Designing an antibody Fv against DNA primase

The target is DNA primase from Rhodobacterales, possibly a single domain of it: MSRLSVALFSASLAFLSGAGSPALAESDAERAARCTGQANIVTRAVELRADGADQGTATARLEASDSGIDPKYAPSISVLVGWIYTLPVDQLTPETSIAFQTQCLGYKP

The starting design, with its heavy chain (HC) and light chain (LC) each numbered sequentially: VH: QVQLQESGPGLVKPSQTLSLTCSFSGFSSSYSFEFFGWIRQPSGKGLEWLAHIFGEDLTIYNPSLKSRLTISKDTSKNQVSLKITSVTAADTAVYFCAHINFGQLAFDYWGQGTLVTVSS VL: DIQMTQSTSSLSASVGDRVTITCRASQSIYDNLNWYQQKPGKAVKLLIYYANSLQSGVPSRFSGSGSGTDYTLTISSLQQEDFATYFCQQSSITPFTFGQGTKLEIK

The two are predicted to dock like this:
Amino acid sequence: MSRLSVALFSASLAFLSGAGSPALAESDAERAARCTGQANIVTRAVELRADGADQGTATARLEASDSGIDPKYAPSISVLVGWIYTLPVDQLTPETSIAFQTQCLGYKP
Amino acid sequence: QVQLQESGPGLVKPSQTLSLTCSFSGFSSSYSFEFFGWIRQPSGKGLEWLAHIFGEDLTIYNPSLKSRLTISKDTSKNQVSLKITSVTAADTAVYFCAHINFGQLAFDYWGQGTLVTVSS
Amino acid sequence: DIQMTQSTSSLSASVGDRVTITCRASQSIYDNLNWYQQKPGKAVKLLIYYANSLQSGVPSRFSGSGSGTDYTLTISSLQQEDFATYFCQQSSITPFTFGQGTKLEIK
Repeated sequence: MSRLSVALFSASLAFLSGAGSPALAESDAERAARCTGQANIVTRAVELRADGADQGTATARLEASDSGIDPKYAPSISVLVGWIYTLPVDQLTPETSIAFQTQCLGYKP
Repeated sequence: QVQLQESGPGLVKPSQTLSLTCSFSGFSSSYSFEFFGWIRQPSGKGLEWLAHIFGEDLTIYNPSLKSRLTISKDTSKNQVSLKITSVTAADTAVYFCAHINFGQLAFDYWGQGTLVTVSS
Repeated sequence: DIQMTQSTSSLSASVGDRVTITCRASQSIYDNLNWYQQKPGKAVKLLIYYANSLQSGVPSRFSGSGSGTDYTLTISSLQQEDFATYFCQQSSITPFTFGQGTKLEIK
């Protein structure tokens, strides 16, 4: 469960292989669905950290099969939790998930 | 390809506000959910992280300087700015802007730095 | 705040040597440990992220290892261009903090 596999996901999310751009481009609908799924993970990570879970516990909870996280986005969990655990405690608020989703939706590779 | 370039005043008098601008370019796509930040290095000393910004609004400051720092980003201009109020000689340093890769949580691209001297 | 300690501030070595630089965190950082190279007059360069991942474009003679609080940068066969200062940095929690640096001087 290393951040390495999710680092490939996150750093490589924008890297969709340069040669076939239109065929590899994420549609607006696909982006909205991904950003919603990933923002849900952010919201859950914020809640877990605000409730006192450490980073390892939060990651394991969200990766569990009964977490309610769409398995399609499970590769994102480690990176998103890692990011949330860098924040000062006064940023463990719904505004953080909203900021993530806003930036995610505005990203058009 | 990717470039970050700091611009600053060179010399600032004590008690004034230090303003720095970082221009970034060469990103093949918008990295709107990536981070930009500022690090400084006093002469012969270590690196000190000052602040970073995610998007246009999610700002994080080093608590030791928080009351004096303001970071902002203007994505339409590809710029990140830092202000440090009430400067003293202790603020004399080389100031770097850098990009933080979201998936790595590491400063993967740095500017070359700009020296700011605070002197009467 | 997490204090990062590089126990060696300077180190002399010859071209071809294997060089090891160590870094200790004041608490567990969950492999959120990065290594950087700084040369005078040049932009700082990321070498290793997440303890052991080699950054794109960095020569394979650089490697990282460690876990918990103790981390290591290794240069397997020192080259003349590797004369520089090396910093570790934690990205586990803000404020992000750096080690004081290890200056590598070629003998």

All structures and outcomes here are computational predictions about the binding interface, not measurements.

Does HC G103D help binding, hurt it, or leave it unchanged?

Prediction: It helps, and this variant becomes the current lead. The glycine, in CDR-H3, only grazes target V79, whereas aspartate rests against target S12 and F15. A short side chain may reach surface that glycine cannot.

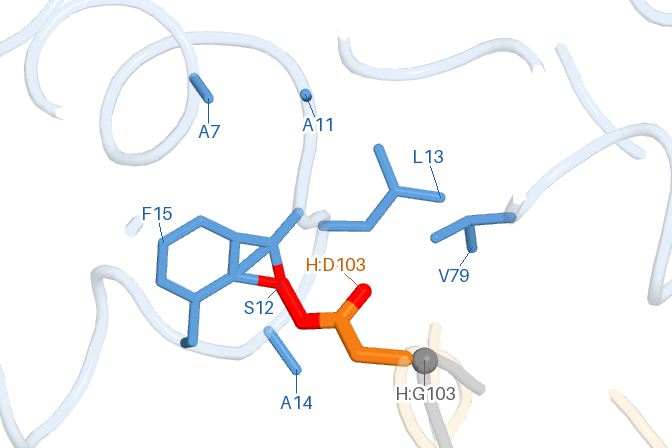
HC G103D, with the old residue in gray, the new one in orange, and target residues including S12, F15 and V79 in blue. Dashes in these pictures mark polar contacts in a single prediction; a bond that most other predictions lack is treated as absent in the text.

Should you prioritize HC S28N when choosing which binders to make?

Prediction: There is no particular reason to; binding is about the same, and the current lead stays. In CDR-H1, serine brushes target G18, while asparagine packs against target Y107 and hydrogen-bonds to it. HC F102 also gains contact with target F100, and LC Y50 with target R3. The contacts do not explain why these additions bring no benefit.

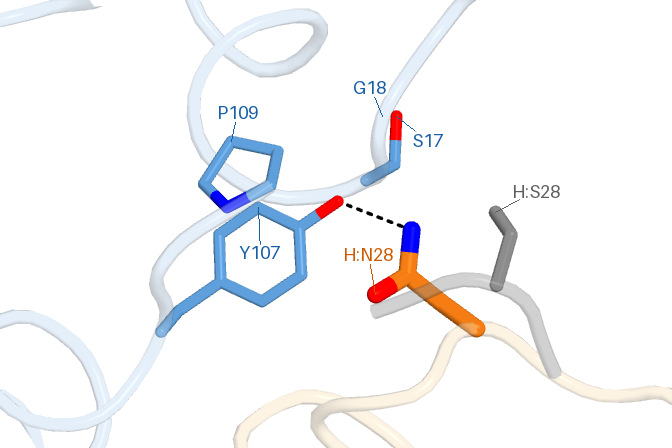
HC S28N beside target G18, Y107 and P109.

How would you rate HC D103Y as a modification to binding?

Prediction: Very harmful, most likely. Aspartate's contacts with target S12 and F15 disappear as the antibody adopts a different pose. Tyrosine lies against target F100, C104 and Y107, with a backbone hydrogen bond to target R34. HC F33 covers that same patch in the current lead, so the large ring may force a poorer arrangement.

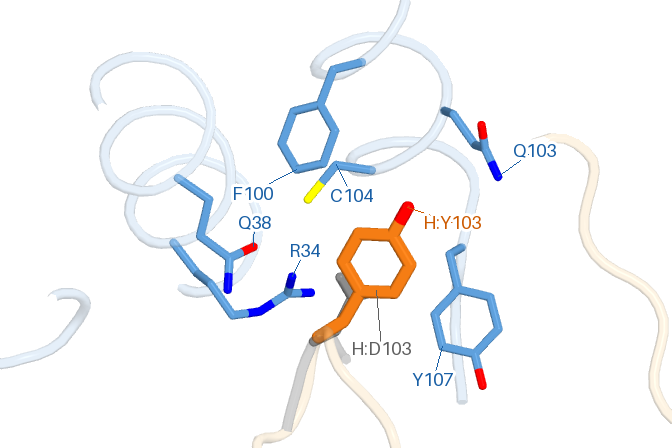
HC D103Y near target R34, F100, C104 and Y107, with the old binder overlaid on the new pose.

Is LC T94S helpful, harmful or neutral?

Prediction: It hurts greatly. This CDR-L3 threonine packs against target T86 and hydrogen-bonds to its backbone through both main chain and side chain. Serine keeps only the main-chain bond. The pose shifts, and HC S30 and S32 lose hydrogen bonds to the backbone of target G106 and Y107, respectively. Threonine's methyl group probably supplies packing and orients its hydroxyl.

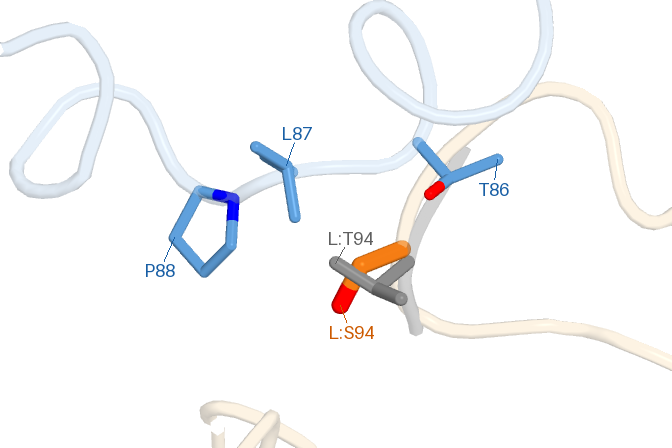
LC T94S beside target T86, L87 and P88.

Does HC D103P deserve priority?

Prediction: No; binding falls. Proline contacts target V79 in place of S12 and F15, and the antibody shifts. HC L105 gains packing against target W83 and T86, but HC S30 and S32 lose their hydrogen bonds to the target backbone. Proline's rigid ring may bend CDR-H3 unfavorably.

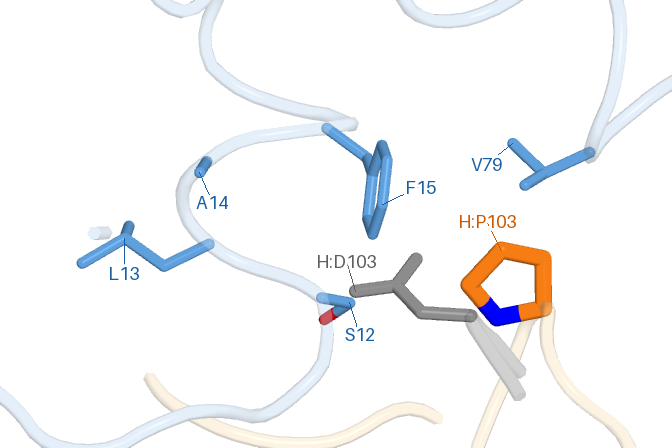
HC D103P with target S12, F15 and V79.

How do HC F33R, HC F54Y and LC T94A rate together?

Prediction: Most likely very harmful. In the current lead, HC F33 covers target F100, Q103, C104 and Y107, HC F54 meets target W83 and Q103, and LC T94 holds target T86. The variant has no reliable pose, so its contacts are unknown. Placing charge on an aromatic patch and removing the threonine hydroxyl are plausible costs, though neither is isolated.

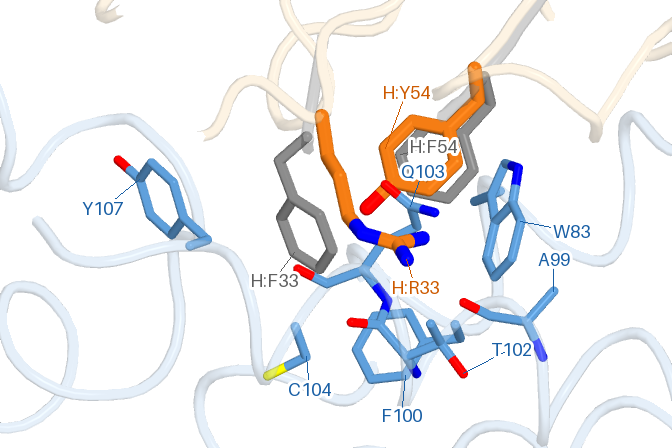
HC F33R and F54Y, placed on the earlier design's pose, near target W83, F100, Q103 and Y107.

Does HC D103F help, hurt or make no difference?

Prediction: It hurts. The antibody docks differently, trading this position's contacts with target S12 and F15 for F100, Q103, C104 and Y107, plus a backbone hydrogen bond to target R34. The resemblance to the tyrosine variant suggests that aromatic bulk is the problem.

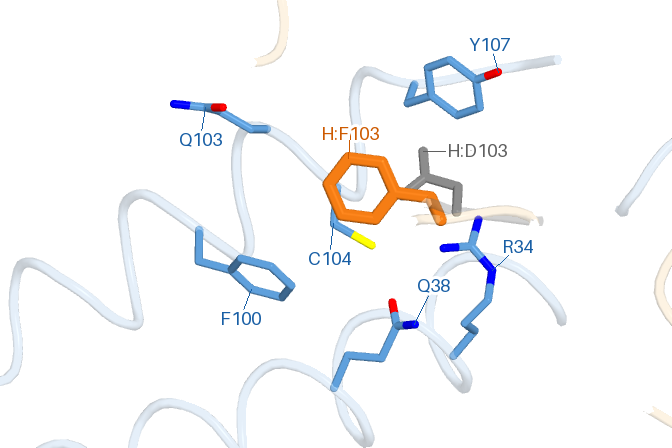
HC D103F near target R34, F100, Q103 and Y107, with the old binder overlaid on the new pose.

Would you prioritize a variant combining HC S32Y, L58I and D103G?

Prediction: No; binding falls sharply. Beforehand, HC S32 hydrogen-bonds to the backbone of target Q103 and Y107, HC L58 touches target W83 and A99, and HC D103 meets target S12 and F15. Afterward, the antibody cannot be placed with confidence. Tyrosine might crowd the space serine occupies, but the substitutions cannot be judged separately.

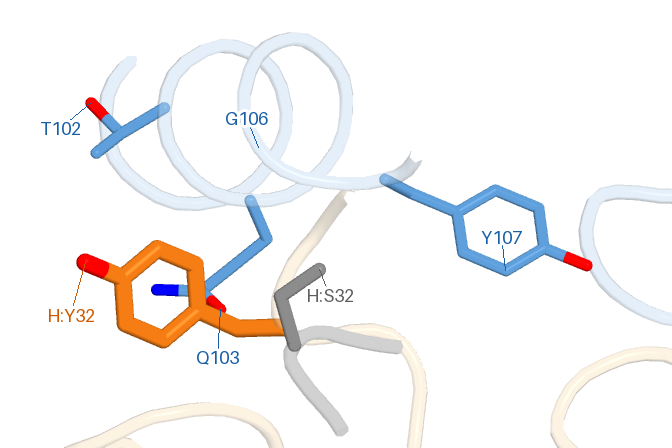
HC S32Y, placed on the earlier design's pose, near target Q103, G106 and Y107.

What rating would you give HC S28N, F33M and L105F together?

Prediction: Harmful, most likely. In a different pose, HC N28 has no lasting contact, where serine brushed target G18. HC M33 retains target F100, Q103 and C104 but loses Y107, and HC F105 meets target P75 and V79 instead of G82. Flexible methionine may replace a flat ring poorly, although the added bulk at HC 105 could also be responsible.

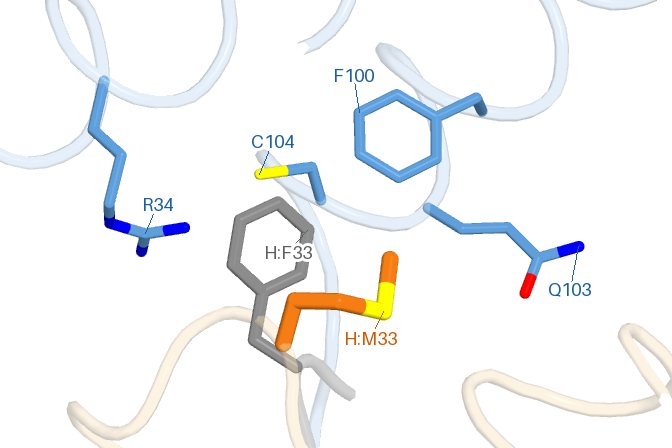
HC F33M near target F100, Q103 and C104, with the old binder overlaid on the new pose.

Is the combination of HC Y31G, I60V and D103G helpful, harmful or neutral?

Prediction: It helps, and all three substitutions pass into the current lead. HC 31, in CDR-H1, has no persistent target contact as either residue. In CDR-H2, the smaller HC V60 keeps target P88 and releases L87. HC 103 returns to glycine, leaving target S12 and F15 and skimming V79.

Elsewhere, HC S28 gains packing against target P109, HC F33 a backbone hydrogen bond to target Q103, and HC F102 contact with target F100. HC S30 and S32 lose their hydrogen bonds to the target backbone. Glycine at HC 31 may let its loop settle differently, but no single substitution can take the credit.

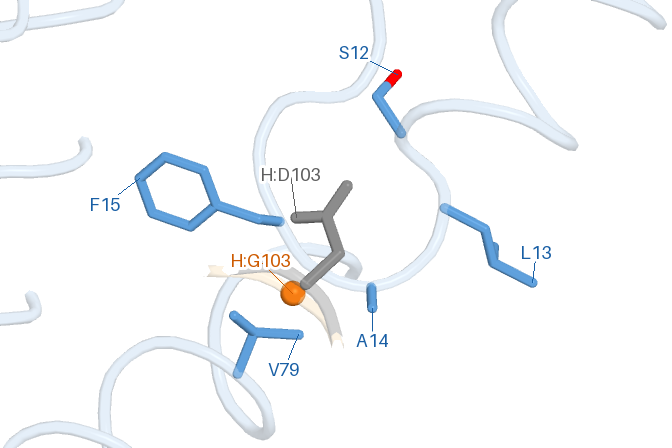
HC D103G with target S12, F15 and V79.

Should a variant with HC F33E, F54T and G103L be high on your list?

Prediction: No; binding drops steeply. HC F33 had covered target F15, F100, Q103, C104 and Y107, HC F54 had met target W83 and Q103, and HC G103 had just reached target V79. No dependable pose emerges for the variant. Charged or small polar residues probably cover this largely nonpolar surface poorly, and leucine may add crowding.

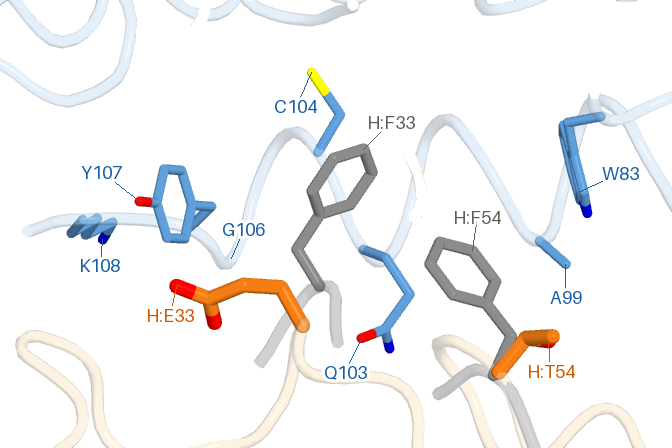
HC F33E and F54T, placed on the earlier design's pose, near target W83, Q103, C104 and Y107.

How does HC F102L rate as a change to binding?

Prediction: Probably harmful. This CDR-H3 phenylalanine nestles among target F15, V79, L80, W83 and F100, while leucine reaches only V79 and W83. HC F54 picks up target F100, but HC S28 loses target P109 and HC F33 loses its backbone bond to target Q103. Being hydrophobic seems insufficient here without the breadth of a ring.

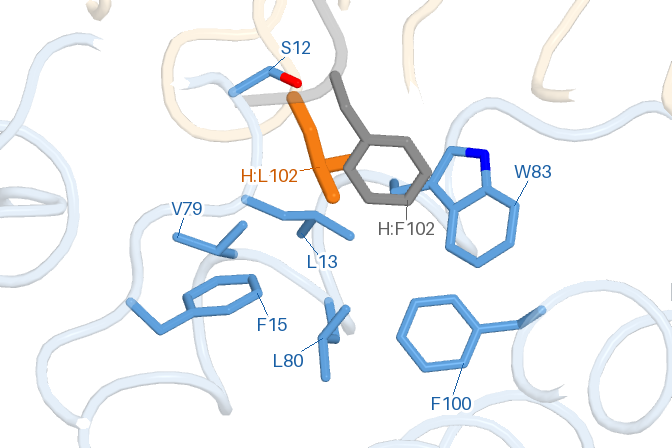
HC F102L among target F15, V79, L80, W83 and F100.

Do HC S32Y, HC E56T and LC T94M together help, hurt or change nothing?

Prediction: They hurt greatly. In the current lead, HC S32 lightly touches target Q103, G106 and Y107, HC E56 grazes target Q103, and LC T94 hydrogen-bonds to target T86. The variant's placement is too uncertain to read contacts from. Methionine lacks threonine's hydroxyl, which is one possible cause.

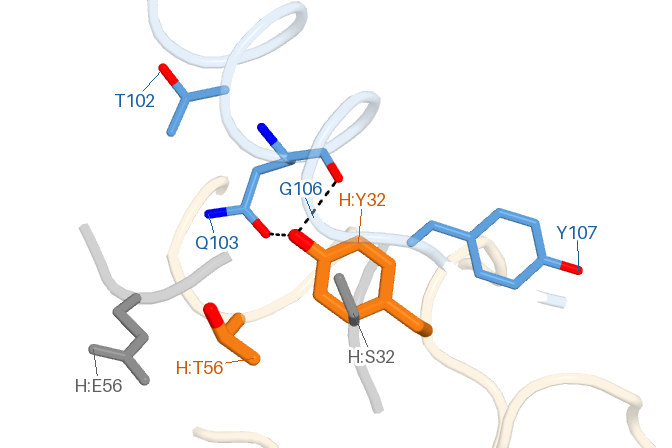
HC S32Y and E56T near target Q103, G106 and Y107.

Is a variant carrying HC F35I, T59N and L105Y worth prioritizing?

Prediction: No; binding falls. HC I35 loses phenylalanine's contact with target W83, while HC N59 preserves the backbone hydrogen bond to target Q91. Where leucine only skimmed target G82, W83 and T86, HC Y105 packs against target V79, G82 and W83 and hydrogen-bonds to the backbone of V79 and W83. The pose shifts, and HC S28 leaves target P109. The losses may outweigh tyrosine's new contacts.

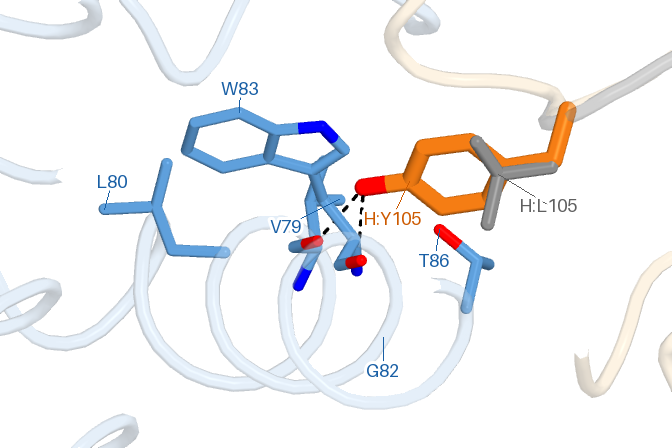
HC L105Y beside target V79, G82, W83 and T86.

How would you rate HC S32A, HC E56D and LC T94Q in combination?

Prediction: Very harmful, most likely. No trustworthy pose is found. HC S32 and E56 had only glancing contacts around target Q103, and their replacements are chemically mild. Suspicion therefore falls on LC Q94, which may be too long to reproduce threonine's bonding to target T86, though it is not tested alone.

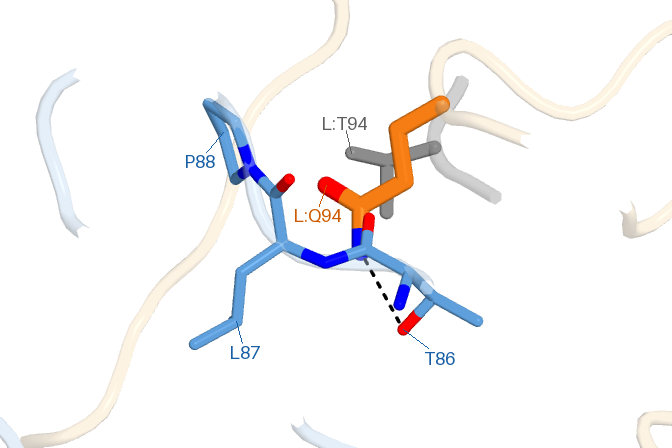
LC T94Q beside target T86, L87 and P88.

Does HC V60T help, hurt or have no effect?

Prediction: It hurts. Both residues sit against target P88, but the variant loses the contact between HC S28 and target P109. Threonine swaps one of valine's methyl groups for a hydroxyl, probably a poorer partner for proline's nonpolar ring.

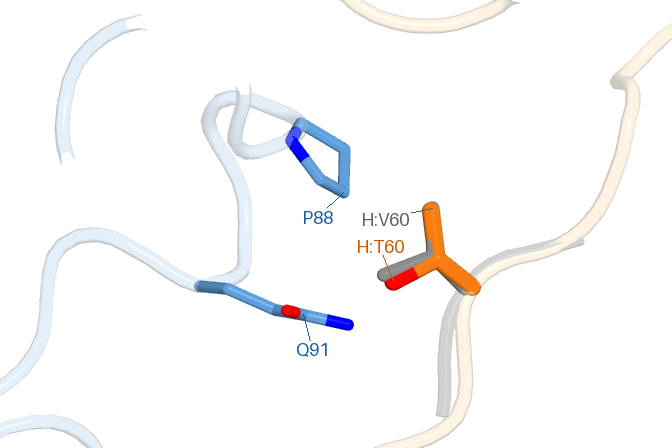
HC V60T beside target P88 and Q91.

The best design overall carries HC Y31G and I60V, with HC 103 back at its original glycine. Its interface is modelled with confidence, and it is predicted to bind far better than the starting design.

Its sequence is: VH: QVQLQESGPGLVKPSQTLSLTCSFSGFSSSGSFEFFGWIRQPSGKGLEWLAHIFGEDLTVYNPSLKSRLTISKDTSKNQVSLKITSVTAADTAVYFCAHINFGQLAFDYWGQGTLVTVSS VL: DIQMTQSTSSLSASVGDRVTITCRASQSIYDNLNWYQQKPGKAVKLLIYYANSLQSGVPSRFSGSGSGTDYTLTISSLQQEDFATYFCQQSSITPFTFGQGTKLEIK

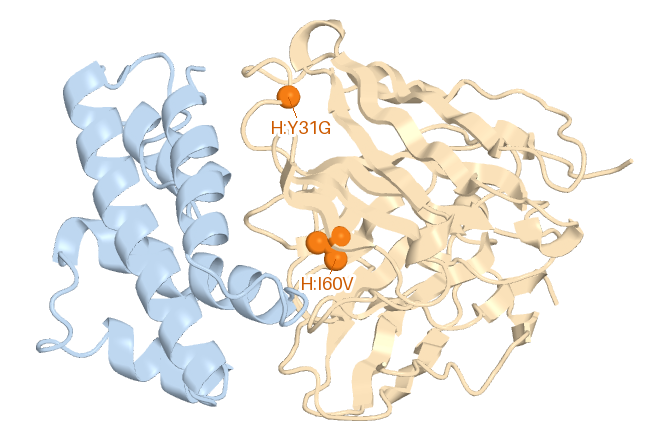
The whole final complex, with the target in pale blue, the binder in pale orange and the changes from the start as orange spheres.

Against this target, the predictions favor aromatic rings over the hydrophobic surface: HC F102 against target F15, V79, L80, W83 and F100, HC F33 against the patch around target C104 and Y107, and HC F35, F54 and the aliphatic L58 around target W83. Of these, only HC F102 is tested alone. They also favor threonine at LC 94 for bonding to the backbone of target T86, and a nonpolar side chain at HC 60 against target P88. Glycine at HC 31 is favored in combination with HC V60 and G103, while aspartate at HC 103 helps in the starting design.

The predictions argue against aromatics or proline at HC 103, a smaller side chain at HC 102, a polar one at HC 60, and even the conservative serine at LC 94. They also counsel caution when new contacts come with a changed pose, since each such variant here is expected to bind less well.